The starting design is an antibody Fv that sits against a DUF551 domain-containing protein from Pseudomonas. Its third heavy-chain loop lies on the target's strands, the other two heavy-chain loops meet a neighbouring aromatic loop, and the light chain covers the flank.

Starting design: VH: QVQLQESGPGLVKPSETLSLTCTVSGFSDMISPWHWVRQAPGKGLEWLGVIVEGNKKAYNTPFTSRLTISVDTSKNQFSLKLSSVTAADTAVYYCARMEFLALDHWGQGTLVTVSS VL: EIVLTQSPDFQSVTPKEKVTITCRASQSVYRALHWYQQKPDQSPKLLIKHASTLESGIPSRFSGSGSGTDFTLTINSLEAEDAATYYCQQMQSRIATFGQGTKLEIK

Target: MSQWIKCSDRLPGDELDGMMVIVAVQHCRRGLIAEADIWRKGKRKGSFDFWSKATHWQPLPAPPDADELEQQAQHQGKAVKP

Computed backbone of the complex, before any changes:
Amino acid sequence: MSQWIKCSDRLPGDELDGMMVIVAVQHCRRGLIAEADIWRKGKRKGSFDFWSKATHWQPLPAPPDADELEQQAQHQGKAVKP
Amino acid sequence: QVQLQESGPGLVKPSETLSLTCTVSGFSDMISPWHWVRQAPGKGLEWLGVIVEGNKKAYNTPFTSRLTISVDTSKNQFSLKLSSVTAADTAVYYCARMEFLALDHWGQGTLVTVSS
Amino acid sequence: EIVLTQSPDFQSVTPKEKVTITCRASQSVYRALHWYQQKPDQSPKLLIKHASTLESGIPSRFSGSGSGTDFTLTINSLEAEDAATYYCQQMQSRIATFGQGTKLEIK
Repeated sequence: MSQWIKCSDRLPGDELDGMMVIVAVQHCRRGLIAEADIWRKGKRKGSFDFWSKATHWQPLPAPPDADELEQQAQHQGKAVKP
Repeated sequence: QVQLQESGPGLVKPSETLSLTCTVSGFSDMISPWHWVRQAPGKGLEWLGVIVEGNKKAYNTPFTSRLTISVDTSKNQFSLKLSSVTAADTAVYYCARMEFLALDHWGQGTLVTVSS
Repeated sequence: EIVLTQSPDFQSVTPKEKVTITCRASQSVYRALHWYQQKPDQSPKLLIKHASTLESGIPSRFSGSGSGTDFTLTINSLEAEDAATYYCQQMQSRIATFGQGTKLEIK
């Protein structure tokens, strides 16, 4: 699912600690640009390693066949839909 | 299109401070994470540190007491200072840009020799 | 510190042969593992990012695989211009590290 989440609405949870995420970063002249970062949990609030001023984030987008793989994981022990 | 160019003295005396500047062209702003990497003659690559937006910095552990990385957005430059150098600091020094967690653009490198 | 150990350190190879270089991380770097090529007297060049994604402009004979701690760079049909030193590099930690390098020479 490639939907942007506003950082002001919700930051990543502790389950994404150490995981790559995609962030949206406002550049002065290039406008809003997508970048990769790594989320770190903290005692009270987590942070991004590189883009502290990111305005939006999303989980790492699935590869072209990831929907099939996610469905396989959800239906463990049953027929997997391609 | 993005180009990075290292500059600075090629010879530094022991115990003095090595000082280098990386000039960035082909960019309109300086908010990308900027890295320094070095390579001693005949040896492998050694990551030195990074500076990111808001002057947040991270340095490789052996260099935390001697290394300073800074950015000057008005000049499209970022800089490295390494204090108390010895012959072990003789190396080619590279600046590099990070995009999507990978170092996708590198300067051509500049050799700094530490010698009396 | 995350240590990356490459194998082999050096390999002499014949053109057209398949070459495999490995990189082992001391702890999981997930897929934040990149490969660089460095030819003599040149700057490093990014080849593969995120374990398996080929950088734009890099020939398709190069490929990468792996995740976690074990990673492989493969050159399917070696060409003379591929004589270089290859480095893996992790960015999972805020303190990045490189492998020690693998030098390929043409016989």

All structures and outcomes here are computed predictions, and none has been checked by experiment. Binder residues carry H: or L: for the heavy or light chain, and target residues have no prefix. Numbering runs sequentially along each chain. Each mutant is built on and compared with the template, the best design so far.

What is your call on H:E99→R: keep, cut, or indifferent? Keep; predicted binding improves. In CDR-H3, the glutamate sits near the like-charged E35. Arginine forms a salt bridge with E35 and a hydrogen bond to the A34 backbone, though it lies close to R30. Relieving the repulsion between acids may matter as much as the new bonds. This mutant becomes the template.

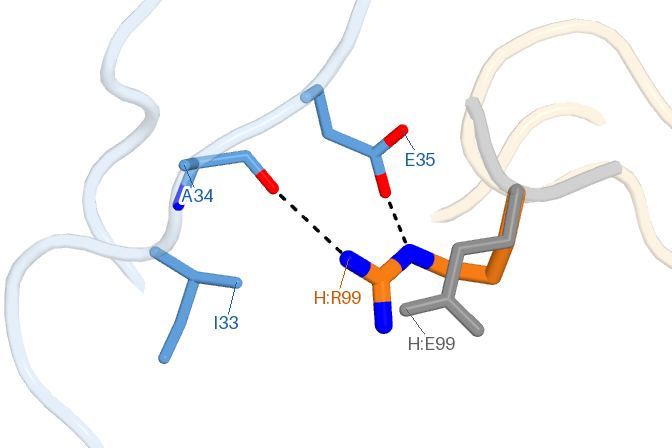
H:E99→R beside I33, A34 and E35, with the old side chain gray, the new one orange and target residues blue. Throughout, dashed lines are the polar contacts of just the one model drawn; the discussion ignores those that don't recur across predictions.

Is the H:V52→A/H:E53→Q mutant predicted to bind more strongly? Yes, it appears to, and both CDR-H2 swaps are carried forward. Alanine still rests on F50. Where glutamate has no lasting contact, glutamine lies against W51 and K53 and hydrogen-bonds with the backbone of F50, S52 and K53. H:R99 loses its bond to A34. The new network plausibly explains the gain, though neither swap is tested alone.

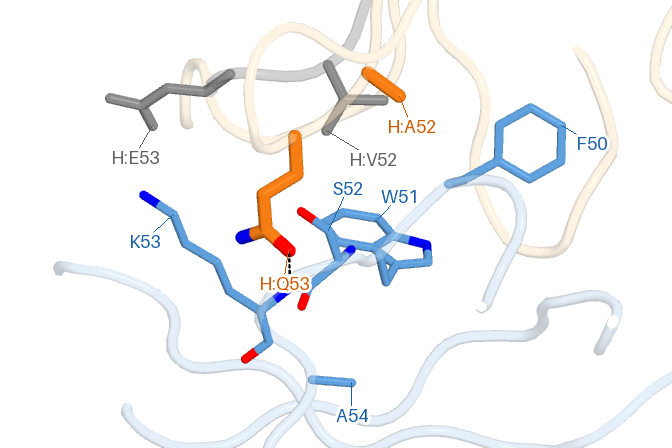
H:V52→A/H:E53→Q beside the target stretch from F50 to A54.

Would you estimate that H:L101→Q/L:R31→F improves, impairs, or maintains binding? It is predicted to impair it, so the template stays. The CDR-H3 leucine nestles among M20, A36, I38 and F50, while polar glutamine holds only A36 and I38. The CDR-L1 phenylalanine reaches P82, but that apparently cannot offset the lost hydrophobic packing.

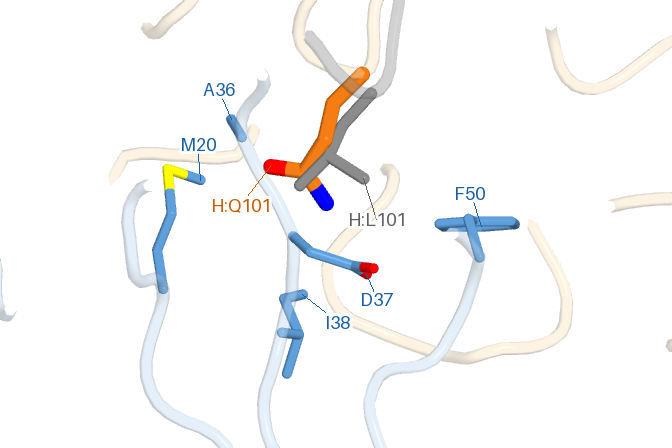
H:L101→Q among M20, A36, I38 and F50.

Keep, cut, or indifferent for H:L101→P? Cut; predicted binding worsens sharply. The mutant cannot be placed reliably on the target, so its contacts are unknown. Proline probably gives up leucine's reach into the hydrophobic patch and may also distort CDR-H3.

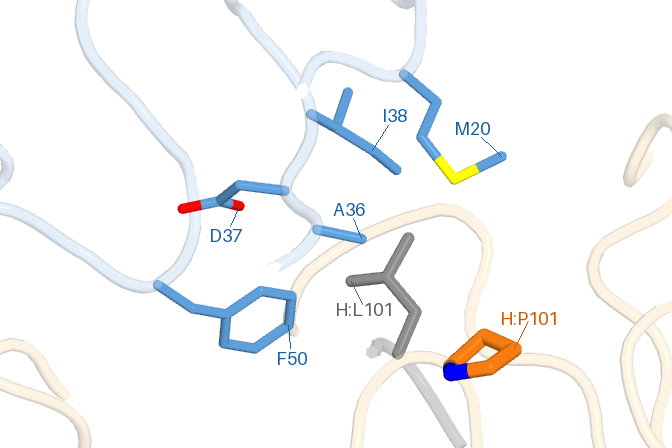
H:L101→P with M20, A36, I38 and F50.

Is H:R99→N/H:L101→Y expected to bind more strongly? No, it is predicted to bind far more weakly, and is dropped. Asparagine only grazes E35, losing the salt bridge. Tyrosine retains leucine's partners, adds D37 and hydrogen-bonds to D49, but F50 loses its backbone bond with H:Q53 and its contact with L:M91. The larger ring may crowd the site, although the two swaps cannot be separated.

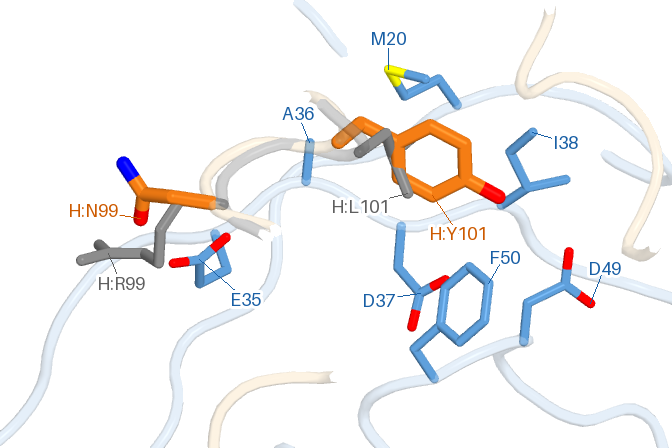
H:R99→N/H:L101→Y near E35, D37, D49 and F50.

Does H:P33→R/H:G54→I/L:Q92→D improve, impair, or maintain binding? The prediction is severe impairment, leaving the template unchanged. Beforehand, the CDR-H1 proline lies on F50 and W51, the CDR-H2 glycine skims S52, and the CDR-L3 glutamine hydrogen-bonds to G18 and R40. No dependable arrangement emerges for the mutant. A long, charged arginine may fit poorly against the aromatic pair, but any of the swaps could contribute.

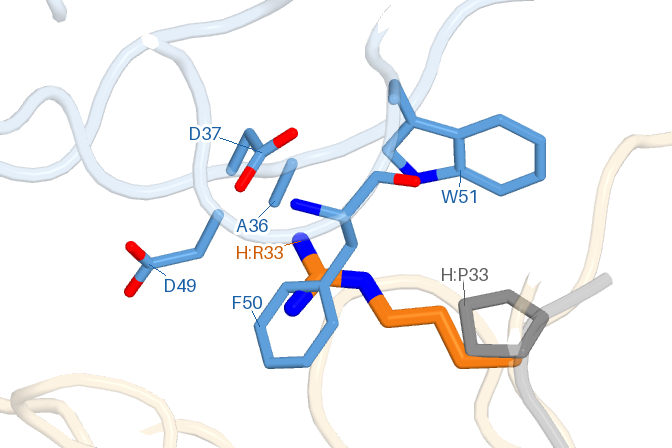
H:P33→R, overlaid on the template's pose, near D49, F50 and W51.

How would you call H:Q53→D/L:Y30→K/L:Q92→Y: keep, cut, or indifferent? Cut; modelled binding worsens. Aspartate preserves most of glutamine's contacts but loses the side-chain bond to the S52 backbone. In CDR-L1, lysine only brushes G18 and M19, whereas the original tyrosine leans on M19. L:Y92 maintains that position's hydrogen bonds and adds packing against G18 and I38.

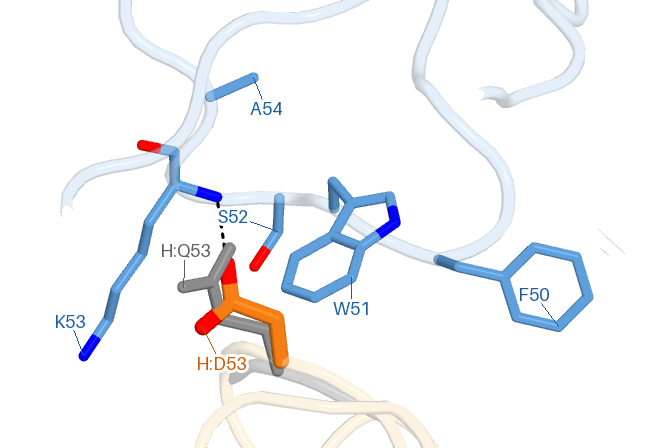
H:Q53→D beside F50, W51, S52 and K53.

Is H:Q53→D/L:Q92→Y predicted to bind more strongly than the template? No, it appears weaker and is set aside. Both positions change contacts as in the previous mutant, so the decline does not require L:Y30→K. A shorter, charged aspartate may suit the target's backbone less well than a hydrogen-donating amide, though a cost from L:Y92 remains possible.

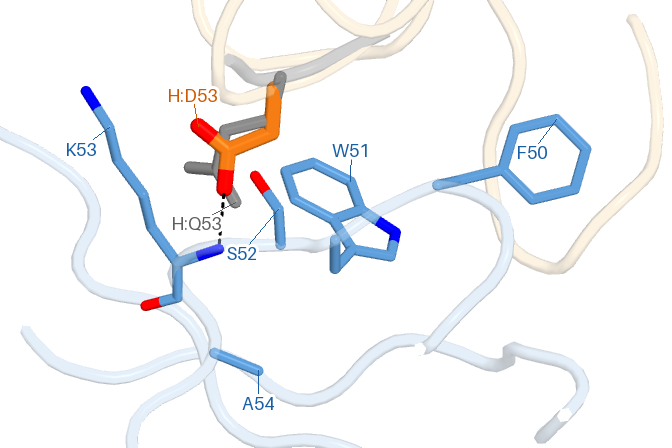
H:Q53→D against the target loop from F50 to A54.

What is your estimate for H:F100→I/L:M91→V/L:R94→D: improved, impaired, or maintained binding? Likely impaired, by the prediction, so the template stands. The CDR-H3 phenylalanine spans A34, E35 and A36, while isoleucine retains only the packing and backbone bond with E35. In CDR-L3, valine loses methionine's contact with F50, and aspartate loses arginine's contact with the acidic D49. L:I95 picks up F50, but the combined losses seem to outweigh it.

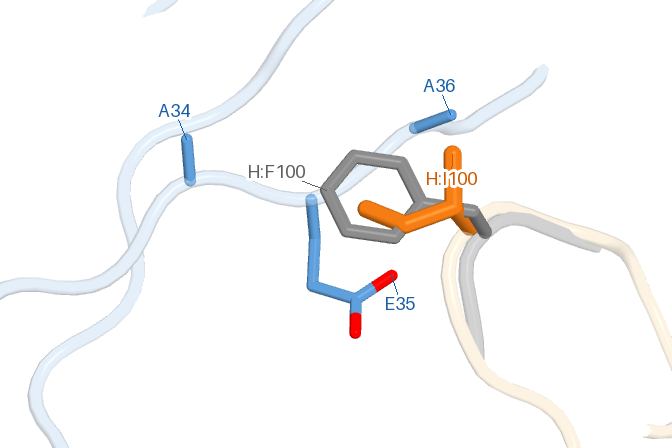
H:F100→I alongside A34, E35 and A36.

Is L:Y30→K/L:Q92→S a keep, a cut, or indifferent? Indifferent; predicted binding is flat, and neither swap is adopted. Lysine rests on M19 as tyrosine does. Serine loses the bond to G18 but retains the one to R40, which uses the binder's backbone. Elsewhere, H:F27 meets R30, and L:R94 gains a salt bridge and hydrogen bond with D49, perhaps compensating.

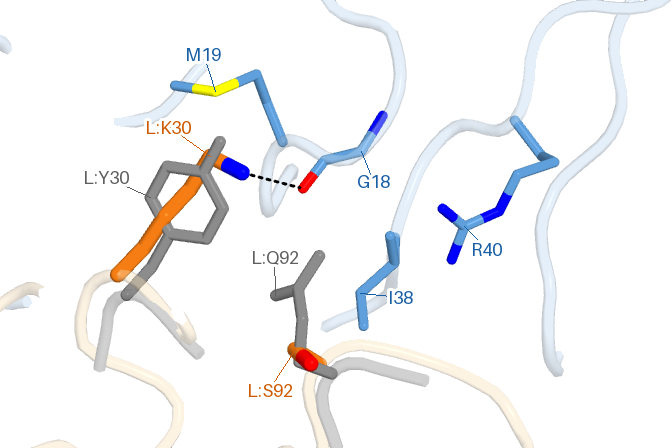
L:Y30→K/L:Q92→S near G18, M19, I38 and R40.

Should H:P33→F/H:M98→V be expected to bind more strongly? No, computed binding is much weaker, and the mutant is discarded. Phenylalanine touches F50 and W51 just as proline does, so its contacts reveal no obvious penalty. In CDR-H3, the shorter valine loses methionine's hold on F50, and L:M91 also parts from that ring. Disturbed packing around F50 is a reasonable explanation, with either swap potentially responsible.

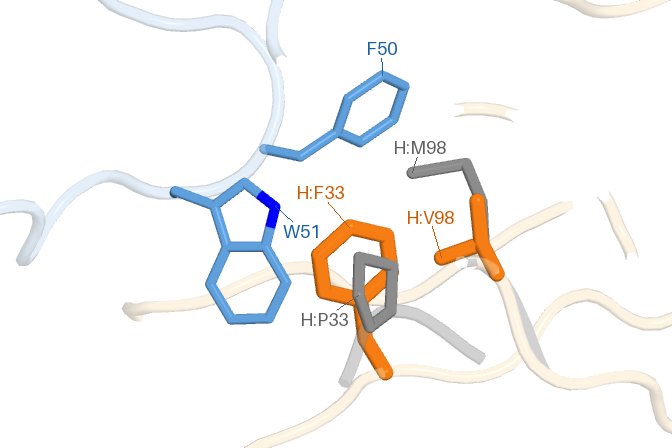
H:P33→F/H:M98→V beside F50 and W51.

Will H:A58→Y/H:R99→T/L:A32→I improve, impair, or maintain binding? It is predicted to improve it, and this mutant becomes the template. In CDR-H2, tyrosine reaches D49 and F50, which alanine does not, and hydrogen-bonds to the D49 backbone. In CDR-L1, isoleucine trades a faint contact with M20 for packing on I38. L:R94 gains a salt bridge with D49, while H:V50 and L:M91 leave F50. Threonine gives up the E35 salt bridge, which therefore seems dispensable in this combination.

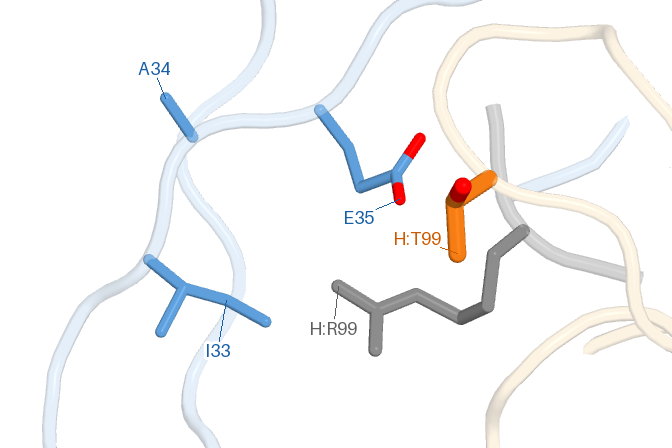
H:R99→T next to I33, A34 and E35.

What call does H:F27→N/H:D29→L get: keep, cut, or indifferent? Indifferent; modelled binding holds level, and the template stays. In CDR-H1, asparagine just reaches R29, where phenylalanine has no stable partner. Leucine lies on H27 as aspartate does and adds R29. These extra contacts seem to count for little.

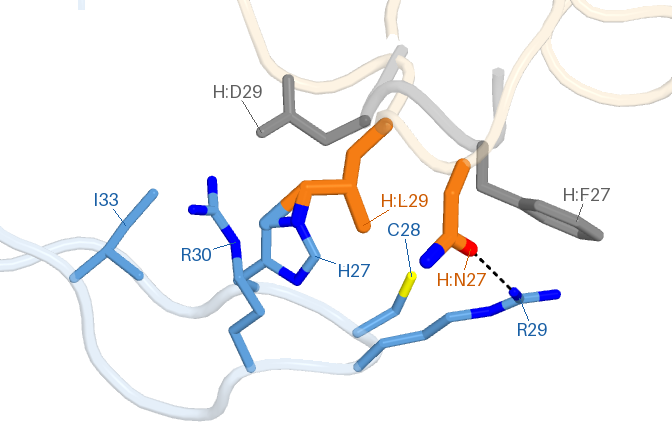
H:F27→N/H:D29→L near the target's H27, C28, R29 and R30.

Is H:S32→A/L:Y30→K/L:R31→T predicted to bind more strongly? No, it appears comparable and is not carried forward. The CDR-H1 alanine skims W51 as serine does. Lysine maintains the M19 contact and adds a bond to the G18 backbone, while threonine gives up only glancing contacts with K81 and P82. Lysine's long hydrocarbon stem may stand in for the tyrosine ring here.

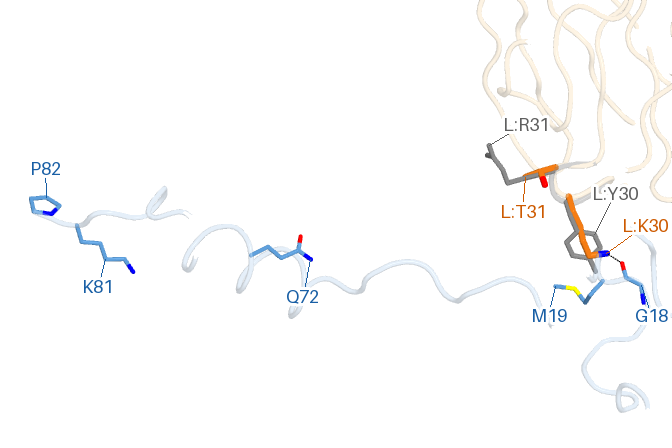
L:Y30→K/L:R31→T with G18, M19, K81 and P82.

Do you expect H:K56→N to improve, impair, or maintain binding? It likely maintains predicted binding, so the template is retained. The CDR-H2 lysine hydrogen-bonds to the F48 backbone, whereas asparagine only grazes F48, D49 and S52. Since this swap comes alone, the lost bond appears to contribute little.

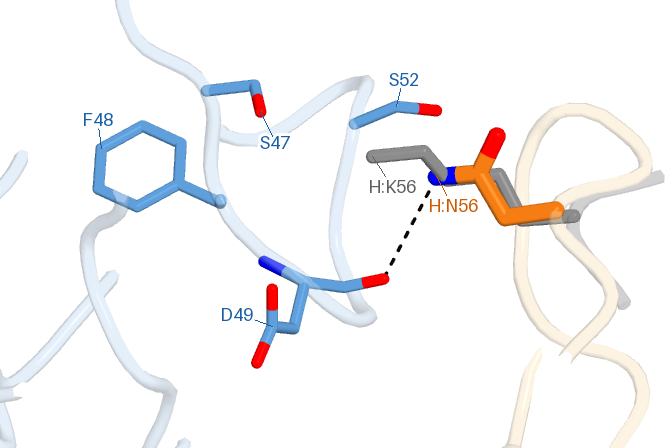
H:K56→N beside S47, F48, D49 and S52.

The best design overall carries H:V52→A/H:E53→Q/H:A58→Y/H:E99→T/L:A32→I and is predicted to bind far better than the start, with a confidently modelled interface.

Its sequence: VH: QVQLQESGPGLVKPSETLSLTCTVSGFSDMISPWHWVRQAPGKGLEWLGVIAQGNKKYYNTPFTSRLTISVDTSKNQFSLKLSSVTAADTAVYYCARMTFLALDHWGQGTLVTVSS VL: EIVLTQSPDFQSVTPKEKVTITCRASQSVYRILHWYQQKPDQSPKLLIKHASTLESGIPSRFSGSGSGTDFTLTINSLEAEDAATYYCQQMQSRIATFGQGTKLEIK

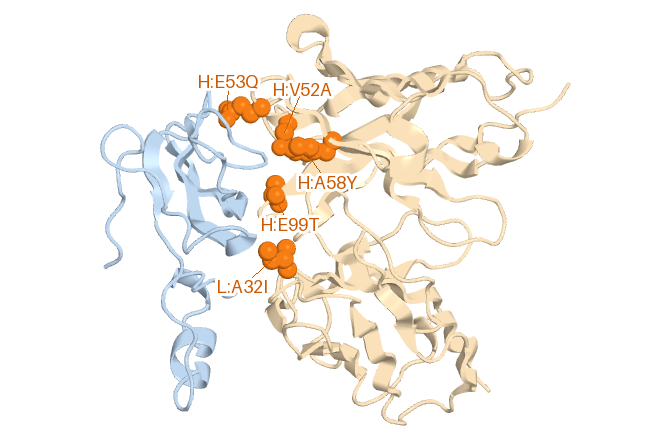
The whole final complex, with the target pale blue, the binder pale orange and side chains that differ from the start as orange spheres.

Against this target, the predictions favor closely fitted hydrophobic packing on two adjoining surfaces. Around F50 and W51, they favor compact H:P33 and H:A52, flexible H:M98 and aromatic H:Y58, with the neutral amide of H:Q53 bonding to the loop's backbone. On the strands, they favor an aromatic H:F100 across A34 to A36, an aliphatic H:L101 among M20, A36, I38 and F50, and L:I32 against I38. A positive L:R94 complements D49. Many of these preferences come from grouped swaps and remain inferences.

The predictions tolerate the changes tried at H:F27, H:D29, H:S32 and H:K56, and can accommodate lysine at L:Y30. They argue most directly against an acid facing E35 and against proline in place of H:L101. With less certainty, they also disfavor a polar or bulky replacement for that leucine, a large side chain at H:P33, and shorter ones at H:Q53, H:M98 or H:F100.